Nanobody replacements against an anti-sigma factor antagonist

The target was an anti-sigma factor antagonist from Thermotogota.

Target sequence: MNDLKIQSKTEEKRVIVYISGDIDAYHSPKLKEEMDTFVNGELSDIALDLSDVPYIDSAGLGTLVSILRETRNAKKALKLVGLRQNIKRIFEMTRLDKIFDVYDTLEESAVGNKRVGGSY

Starting nanobody (VHH), numbered sequentially along the chain: QVQLQESGGGLVQAGGSLRLSCAASGSISGIVVMGWYRQAPGKQRELVAHSFSEWATEYADSVKGRFTISRDNAKNTVYLQMNSLKPEDTAVYYCNAERLSRSGELSTYWGQGTQVTVSS

The predicted pose of the binder on its target:
Amino acid sequence: MNDLKIQSKTEEKRVIVYISGDIDAYHSPKLKEEMDTFVNGELSDIALDLSDVPYIDSAGLGTLVSILRETRNAKKALKLVGLRQNIKRIFEMTRLDKIFDVYDTLEESAVGNKRVGGSY
Amino acid sequence: QVQLQESGGGLVQAGGSLRLSCAASGSISGIVVMGWYRQAPGKQRELVAHSFSEWATEYADSVKGRFTISRDNAKNTVYLQMNSLKPEDTAVYYCNAERLSRSGELSTYWGQGTQVTVSS
């Protein structure tokens, strides 16, 4: 069992949101609720660190897409960071990597327009 | 196993419209994306449109503004409204689905195709 845990850190001009555990149908309501607070917060750059997420299902993917929509409606940036290889492959095969801004590291996500997975 | 059944193809004059439907059946839990590809004689199969959710869609540049994808998640059915059809839209149109199992396995499914022919 990989319970969802969410922590955050303010860094310069962005909030970094650290996610660990499973992003699935059971945990998605908590993820959405917590992300709403950051989307409605003061900072316009949100980095979602997913490096400790071992598993995602279709409901989890749908929730991430919903969060992206809300982030764009608020005129903010959402960056996904550190996708594990199995999840990165899911993004590539579904072409979600064309919709999300994806980076390998927090450092890369901080340096402007550089991208992993090829969308801007 | 997922079965995809397309309908709505046919012969239409340039400037006309067609609406394609594709219904998914079988082990449909976990379908993440549904969409349409097309293949003209002598050409490679190309993306036409994907729907990840009601709010997250992707279109090929050649069809933007003319084609609209929509999805009824309750029926696991995807639609493609094709307006202002041109002879170069002539192709076999294939329904596509990507399914993510509870074990994290991604599977790709294709329909048998429906012919769209646009006469000048």

All structures and outcomes came from computation, and none was measured by experiment.

Trial 1. Following p.Leu100Trp/p.Arg102Ala, the binder was predicted to bind far more weakly than the starting design, which remained the baseline. In CDR3, Leu100 had rested against target Asp57 and Ile90, and Arg102 had made a backbone hydrogen bond to target Tyr55. The variant could not be placed reliably on the target. The bulky indole may have overfilled the leucine's space, but the two replacements could not be judged separately.

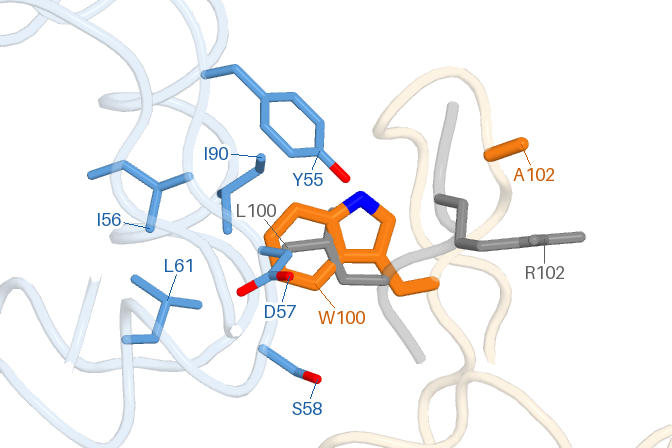
The p.Leu100Trp/p.Arg102Ala replacements, with old side chains in gray, new ones in orange, and target Tyr55, Ile56, Asp57, Ser58, Leu61 and Ile90 in blue. Throughout, dashed lines are the polar contacts of just the one model drawn; only those that persist from model to model count as bonds in the text.

Trial 2. On its own, p.Leu100Arg in the binder was expected to lower affinity sharply, and it was discarded. No trustworthy bound arrangement emerged. Although arginine could in principle pair with target Asp57, the leucine had also lain against the nonpolar target Ile90, and a long, charged side chain probably suited that setting poorly.

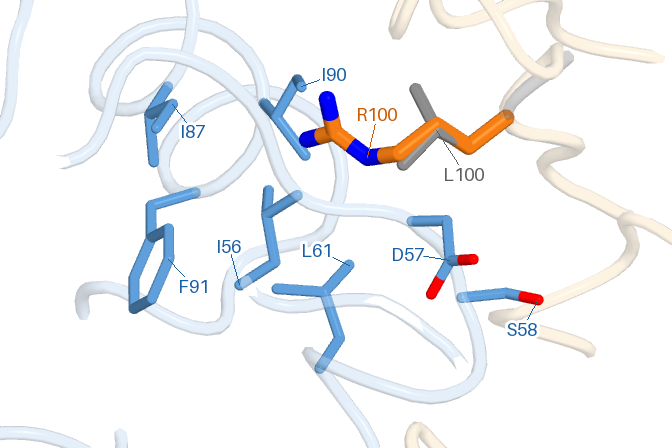
The p.Leu100Arg variant laid onto the earlier design's pose, with target residues including Asp57, Leu61, Ile90 and Phe91.

Trial 3. With p.Phe52Tyr, binding was expected to increase relative to the baseline. Phe52, in CDR2, had lain against target Thr94, Arg95, Leu96 and Ile99. Tyrosine kept the packing with Thr94, Leu96 and Ile99 and added hydrogen bonds to the target backbone at Thr94 and Arg95. Its hydroxyl apparently supplied polar anchoring while the ring still covered the nonpolar patch. Binder Glu58 lost its packing against target Arg95, but the variant became the new baseline.

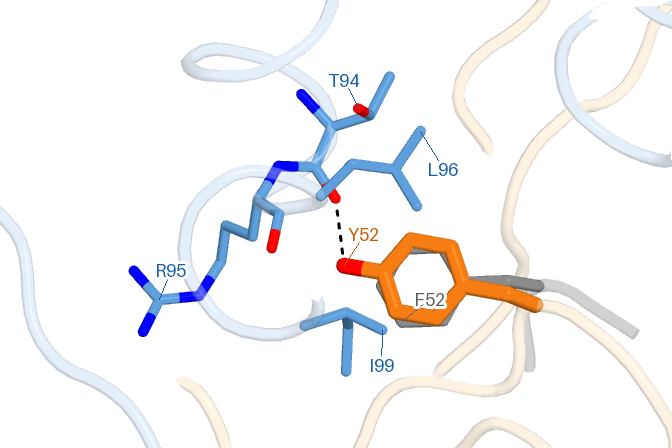
The p.Phe52Tyr replacement beside target Thr94, Arg95, Leu96 and Ile99.

Trial 4. Following p.Ser101Arg, the binder was predicted to bind about as strongly as before. Ser101 in CDR3 had only grazed target Tyr55, and the arginine found no lasting partner. There seemed to be little to lose here and nothing for the added charge to gain, so serine stayed.

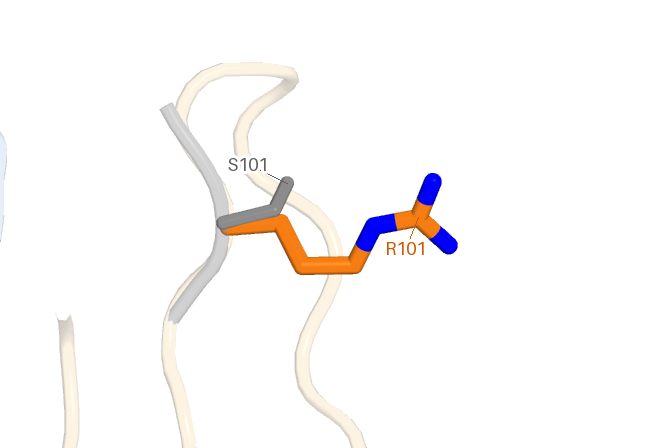
The p.Ser101Arg replacement, with no target residue near enough to draw.

Trial 5. The pair p.Trp55Glu/p.Leu100Ile was expected to lower affinity greatly and was not kept. Trp55 in CDR2 had covered Val65, Leu68 and Arg69 on a target helix, while Leu100 had met target Asp57 and Ile90. The variant had no dependable placement from which to read new contacts. Loss of the broad aromatic surface, the different branching of isoleucine, or both could have been responsible.

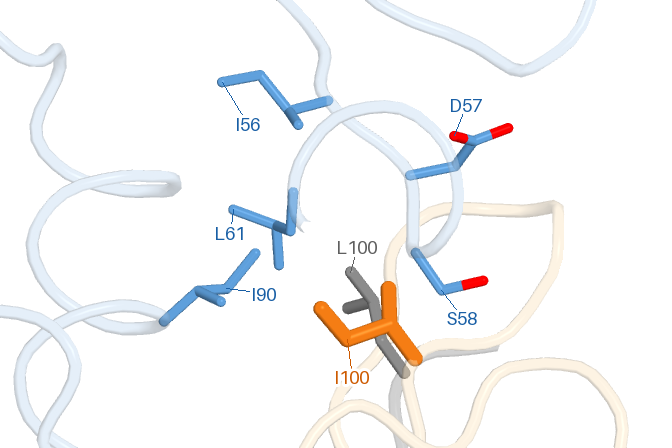
The p.Leu100Ile replacement with target Ile56, Asp57, Ser58, Leu61 and Ile90.

Trial 6. Once p.Leu100Val was introduced, binding was expected to fall far below the baseline. Valine still reached target Asp57 and Ile90, but binder Leu106 lost contact with target Thr94. Being shorter and branched closer to the backbone, valine may have changed how CDR3 sat on the target. Hydrophobic character alone seemed insufficient at this position, and leucine was retained.

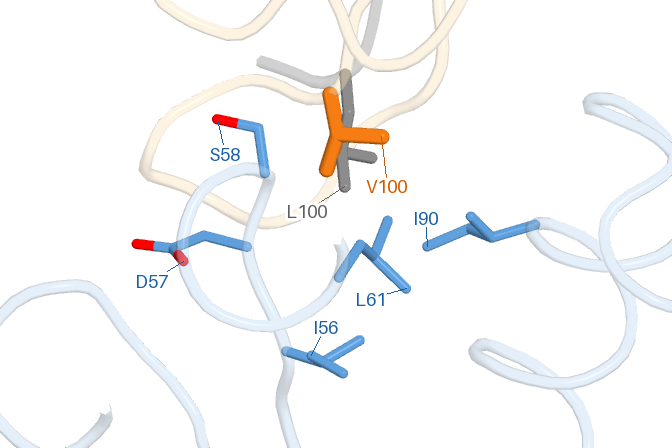
The p.Leu100Val replacement with target Ile56, Asp57, Ser58, Leu61 and Ile90.

Trial 7. Following p.Val33Ile/p.Ser101Ala, modelled binding was much weaker, and the baseline stood. Ile33 in CDR1 touched target Thr94 as valine had, while Ala101 gave up the serine's faint contact with target Tyr55. Binder Val32 and Tyr52 both lost their packing against target Thr94, and Tyr52 now leaned on target Arg95. The larger isoleucine may have crowded its neighbours, though neither replacement was tested alone.

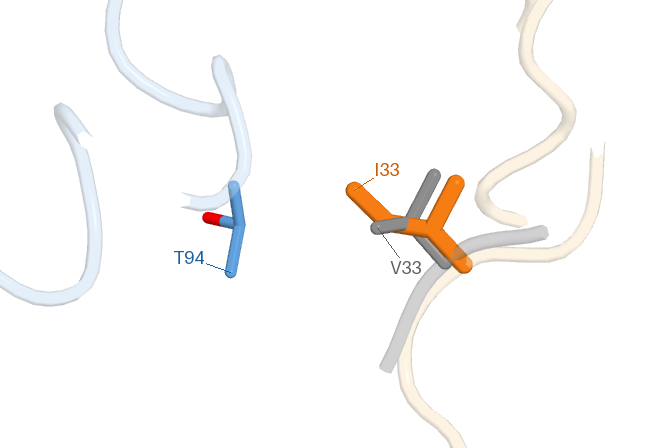
The p.Val33Ile replacement next to target Thr94.

Trial 8. The replacement p.Glu58Val was expected to lower affinity and was set aside. Glu58 in CDR2 had formed a salt bridge with target Arg95 and lain alongside target Lys98. Valine contacted target Ile99 instead, and binder Tyr37 gained a hydrogen bond to target Arg95. These gains apparently did not make up for removing a negative charge beside positively charged target side chains.

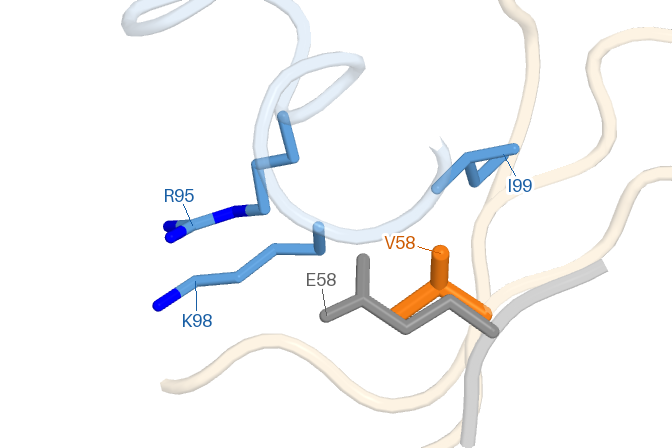
The p.Glu58Val replacement with target Arg95, Lys98 and Ile99.

Trial 9. With p.Ser53Tyr, binding was expected to decrease steeply relative to the baseline. The small CDR2 serine had just brushed target Val65, whereas tyrosine pressed against target Gly62. Binder Tyr52, Trp55 and Leu100 gained packing with target Arg95, Ser66 and Ser58, respectively. However, binder Val32 parted from target Thr94, framework Leu47 parted from target Arg95, and Tyr52 lost its hydrogen bond to the Thr94 backbone. The ring probably wedged the binder out of its earlier seating, and it was not kept.

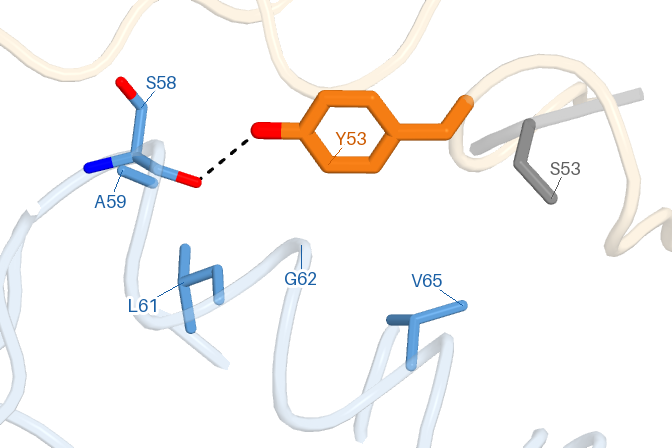
The p.Ser53Tyr replacement with target Ser58, Ala59, Leu61, Gly62 and Val65.

Trial 10. Following p.Glu54Asp/p.Ser107Asp, the binder was predicted to bind more strongly, and both replacements entered the baseline. Neither position 54 in CDR2 nor position 107 in CDR3 held a persistent target contact before or after. Binder Glu58 did regain its packing against target Arg95. An indirect effect on loop shape or overall charge was possible, but the contacts did not settle the cause or show which replacement mattered.

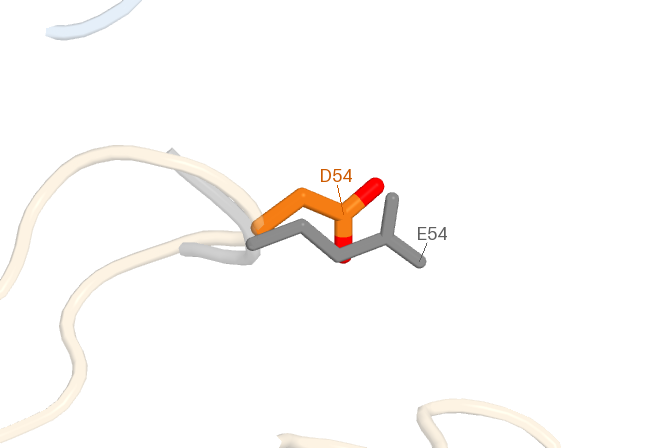
The p.Glu54Asp replacement, with no target residue near enough to draw.

Trial 11. The replacement p.Glu105Ile was expected to leave affinity roughly intact. Neither side chain at this CDR3 position engaged the target consistently, so the new hydrophobic surface presumably had nothing to cover. Binder Glu58 lost its packing against target Arg95 without evident cost, suggesting that this contact alone was not decisive. The baseline was unchanged.

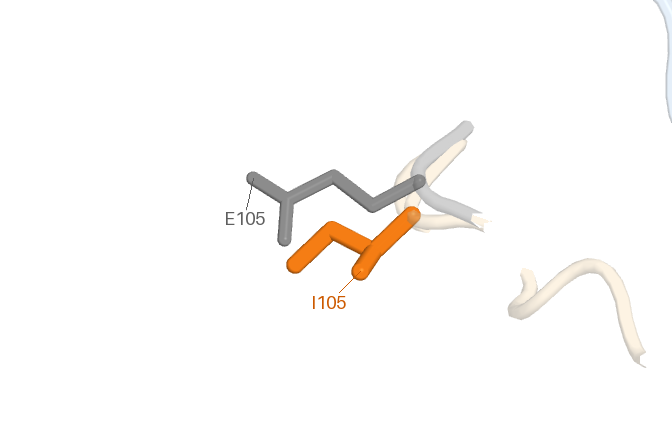
The p.Glu105Ile replacement, with no target residue within drawing range.

Trial 12. Once p.Tyr52Thr/p.Ser53Asn was introduced, binding was expected to drop far below the baseline, and the pair was rejected. The variant found no reliable position on the target. Threonine was probably too short to reproduce the tyrosine's hydrogen bonds to the target backbone or its cover of target Leu96 and Ile99. Asparagine also added bulk near target Val65, so the loss could not be assigned to either alone.

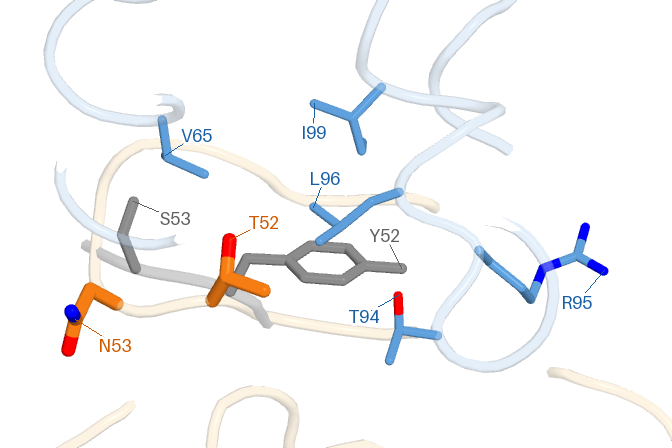
The p.Tyr52Thr/p.Ser53Asn variant laid onto the earlier design's pose, with target Val65, Thr94, Arg95, Leu96 and Ile99.

Trial 13. Repeated on the current baseline, p.Leu100Arg was again expected to lower affinity sharply, with no credible bound arrangement. The replacements adopted since trial 2 evidently had not made the leucine's fit against target Asp57 and Ile90 dispensable, and Leu100 stayed.

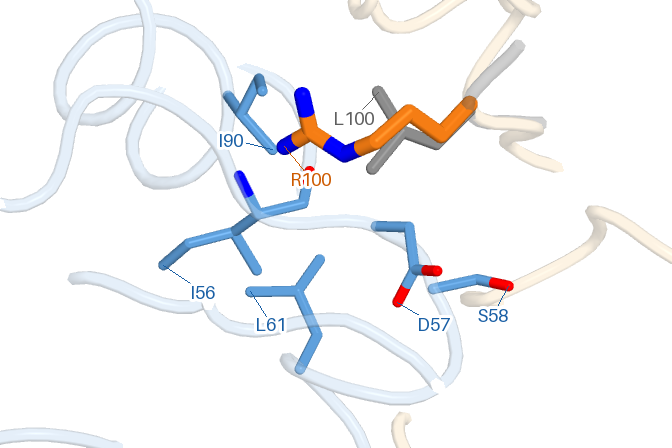
The p.Leu100Arg variant laid onto the earlier design's pose, with target Ile56, Asp57, Ser58, Leu61 and Ile90.

Trial 14. Following p.Ser53Met/p.Gly104Asn, the binder was predicted to bind far more weakly. Met53 reached target Leu61 and Gly62. In CDR3, Asn104 settled against target Tyr55 and Ile90, which glycine had only skimmed, and hydrogen-bonded to the backbone of target Ile56. Binder Val32 traded target Thr94 for Ser58, Tyr52 gained packing with target Arg95, and Trp55 lost target Val65. The shift resembled trial 9 and suggested crowding at position 53, although losing the flexible glycine could also have hurt. Neither replacement was kept.

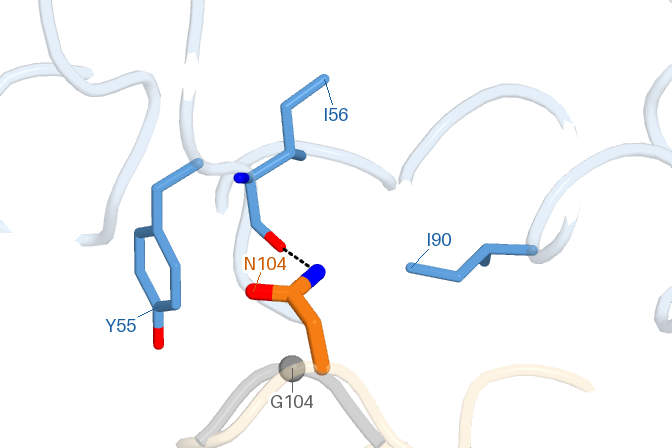
The p.Gly104Asn replacement with target Tyr55, Ile56 and Ile90.

Trial 15. The replacement p.Glu98Lys in the binder was expected to raise affinity, and it joined the baseline. Glu98 in CDR3 had contacted target Thr94, whereas lysine lay against both Met93 and Thr94. No salt bridge appeared, so the benefit plausibly came from the longer aliphatic stem covering more of this helix end, though the charge reversal may also have contributed.

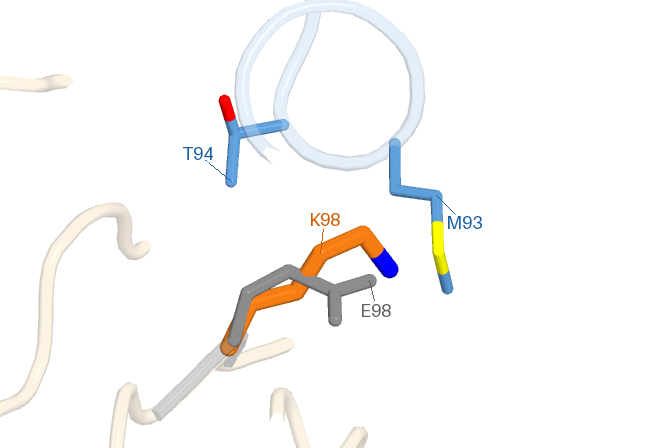
The p.Glu98Lys replacement beside target Met93 and Thr94.

Trial 16. With p.Thr57Val, binding was expected to stay about level with the baseline. Threonine and valine are similar in shape, and at this CDR2 position each made only glancing contact with target Ile99. Exchanging a hydroxyl for a methyl group seemed to matter little at the rim of the interface, and threonine remained.

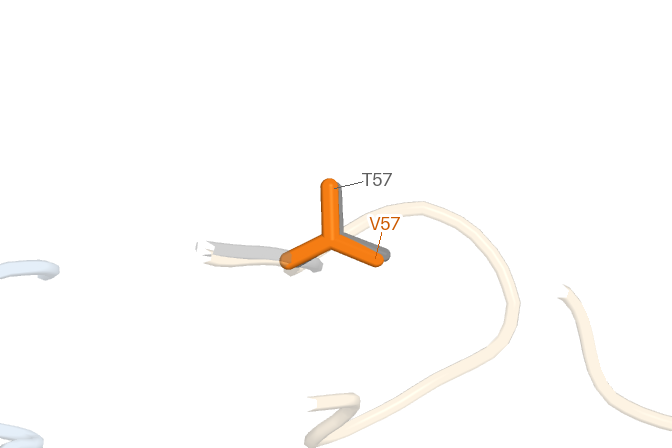
The p.Thr57Val replacement, with no target residue near enough to draw.

Trial 17. Following p.Trp55Glu/p.Lys98Gln, computed binding was weaker, and the baseline stood. Glu55 lay against target Ser66 and Arg69, with a hydrogen bond to the former and a salt bridge to the latter, but lacked the tryptophan's contacts with target Val65 and Leu68. Gln98 kept target Thr94 and exchanged packing against target Met93 for a hydrogen bond to its backbone. Binder Val32 moved from target Thr94 to Ser58, and Tyr52 lost its hydrogen bond to the backbone of target Arg95. The new polar bonds apparently did not repay these losses, though each replacement's share was unresolved.

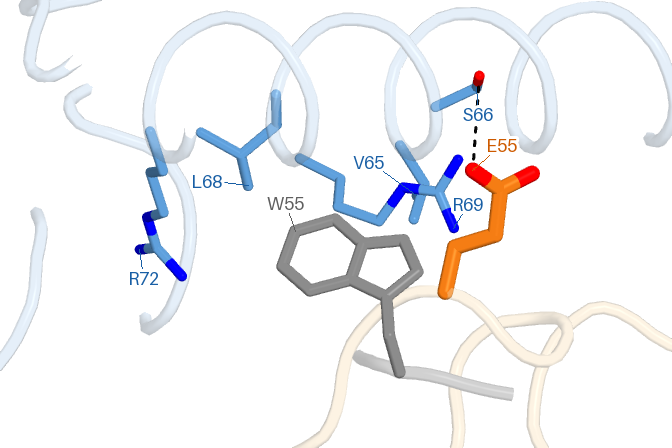
The p.Trp55Glu replacement with target Val65, Ser66, Leu68, Arg69 and Arg72.

The best design overall carried p.Phe52Tyr/p.Glu54Asp/p.Glu98Lys/p.Ser107Asp. It was predicted to bind far more strongly than the starting nanobody, and its interface was modelled with confidence.

Final sequence: QVQLQESGGGLVQAGGSLRLSCAASGSISGIVVMGWYRQAPGKQRELVAHSYSDWATEYADSVKGRFTISRDNAKNTVYLQMNSLKPEDTAVYYCNAKRLSRSGELDTYWGQGTQVTVSS

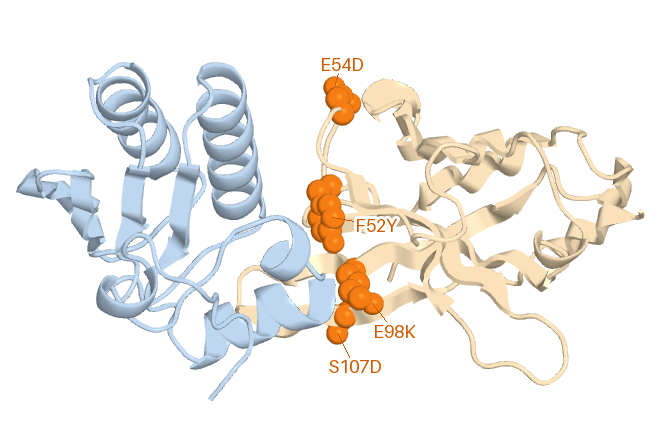
The whole final complex, with the target in pale blue, the binder in pale orange and the side chains that differ from the start as orange spheres.

The predictions favored a binder seated closely around the target stretch from Met93 to Ile99. Tyrosine was preferred at binder position 52, where it combined aromatic packing with hydrogen bonds to the target backbone. An acidic side chain at 58 suited target Arg95, and a long lysine at 98 suited target Met93 and Thr94. Binder Val32, Val33 and Leu106 supplied nonpolar contact around target Thr94, while Leu47 and His50 flanked target Arg95. The aspartates at binder positions 54 and 107 were favored as a pair, without steady contacts of their own.

Beyond that stretch, the predictions favored leucine at binder position 100, against target Asp57 and Ile90, since every variant that replaced it fared far worse. They also supported keeping the large aromatic Trp55 over target Val65, Leu68 and Arg69, and Arg102 beside target Tyr55, although these were only ever changed alongside other residues.

The changes to avoid were a charged or reshaped side chain at binder position 100, bulk at 53, loss of the acid at 58 and, less certainly, loss of the ring at 52 or enlargement at 33 or 104. The single replacements at 57, 101 and 105 made little difference. Across the trials, predicted affinity did not benefit from new contacts when they came with a loosened hold around target Thr94 and Arg95.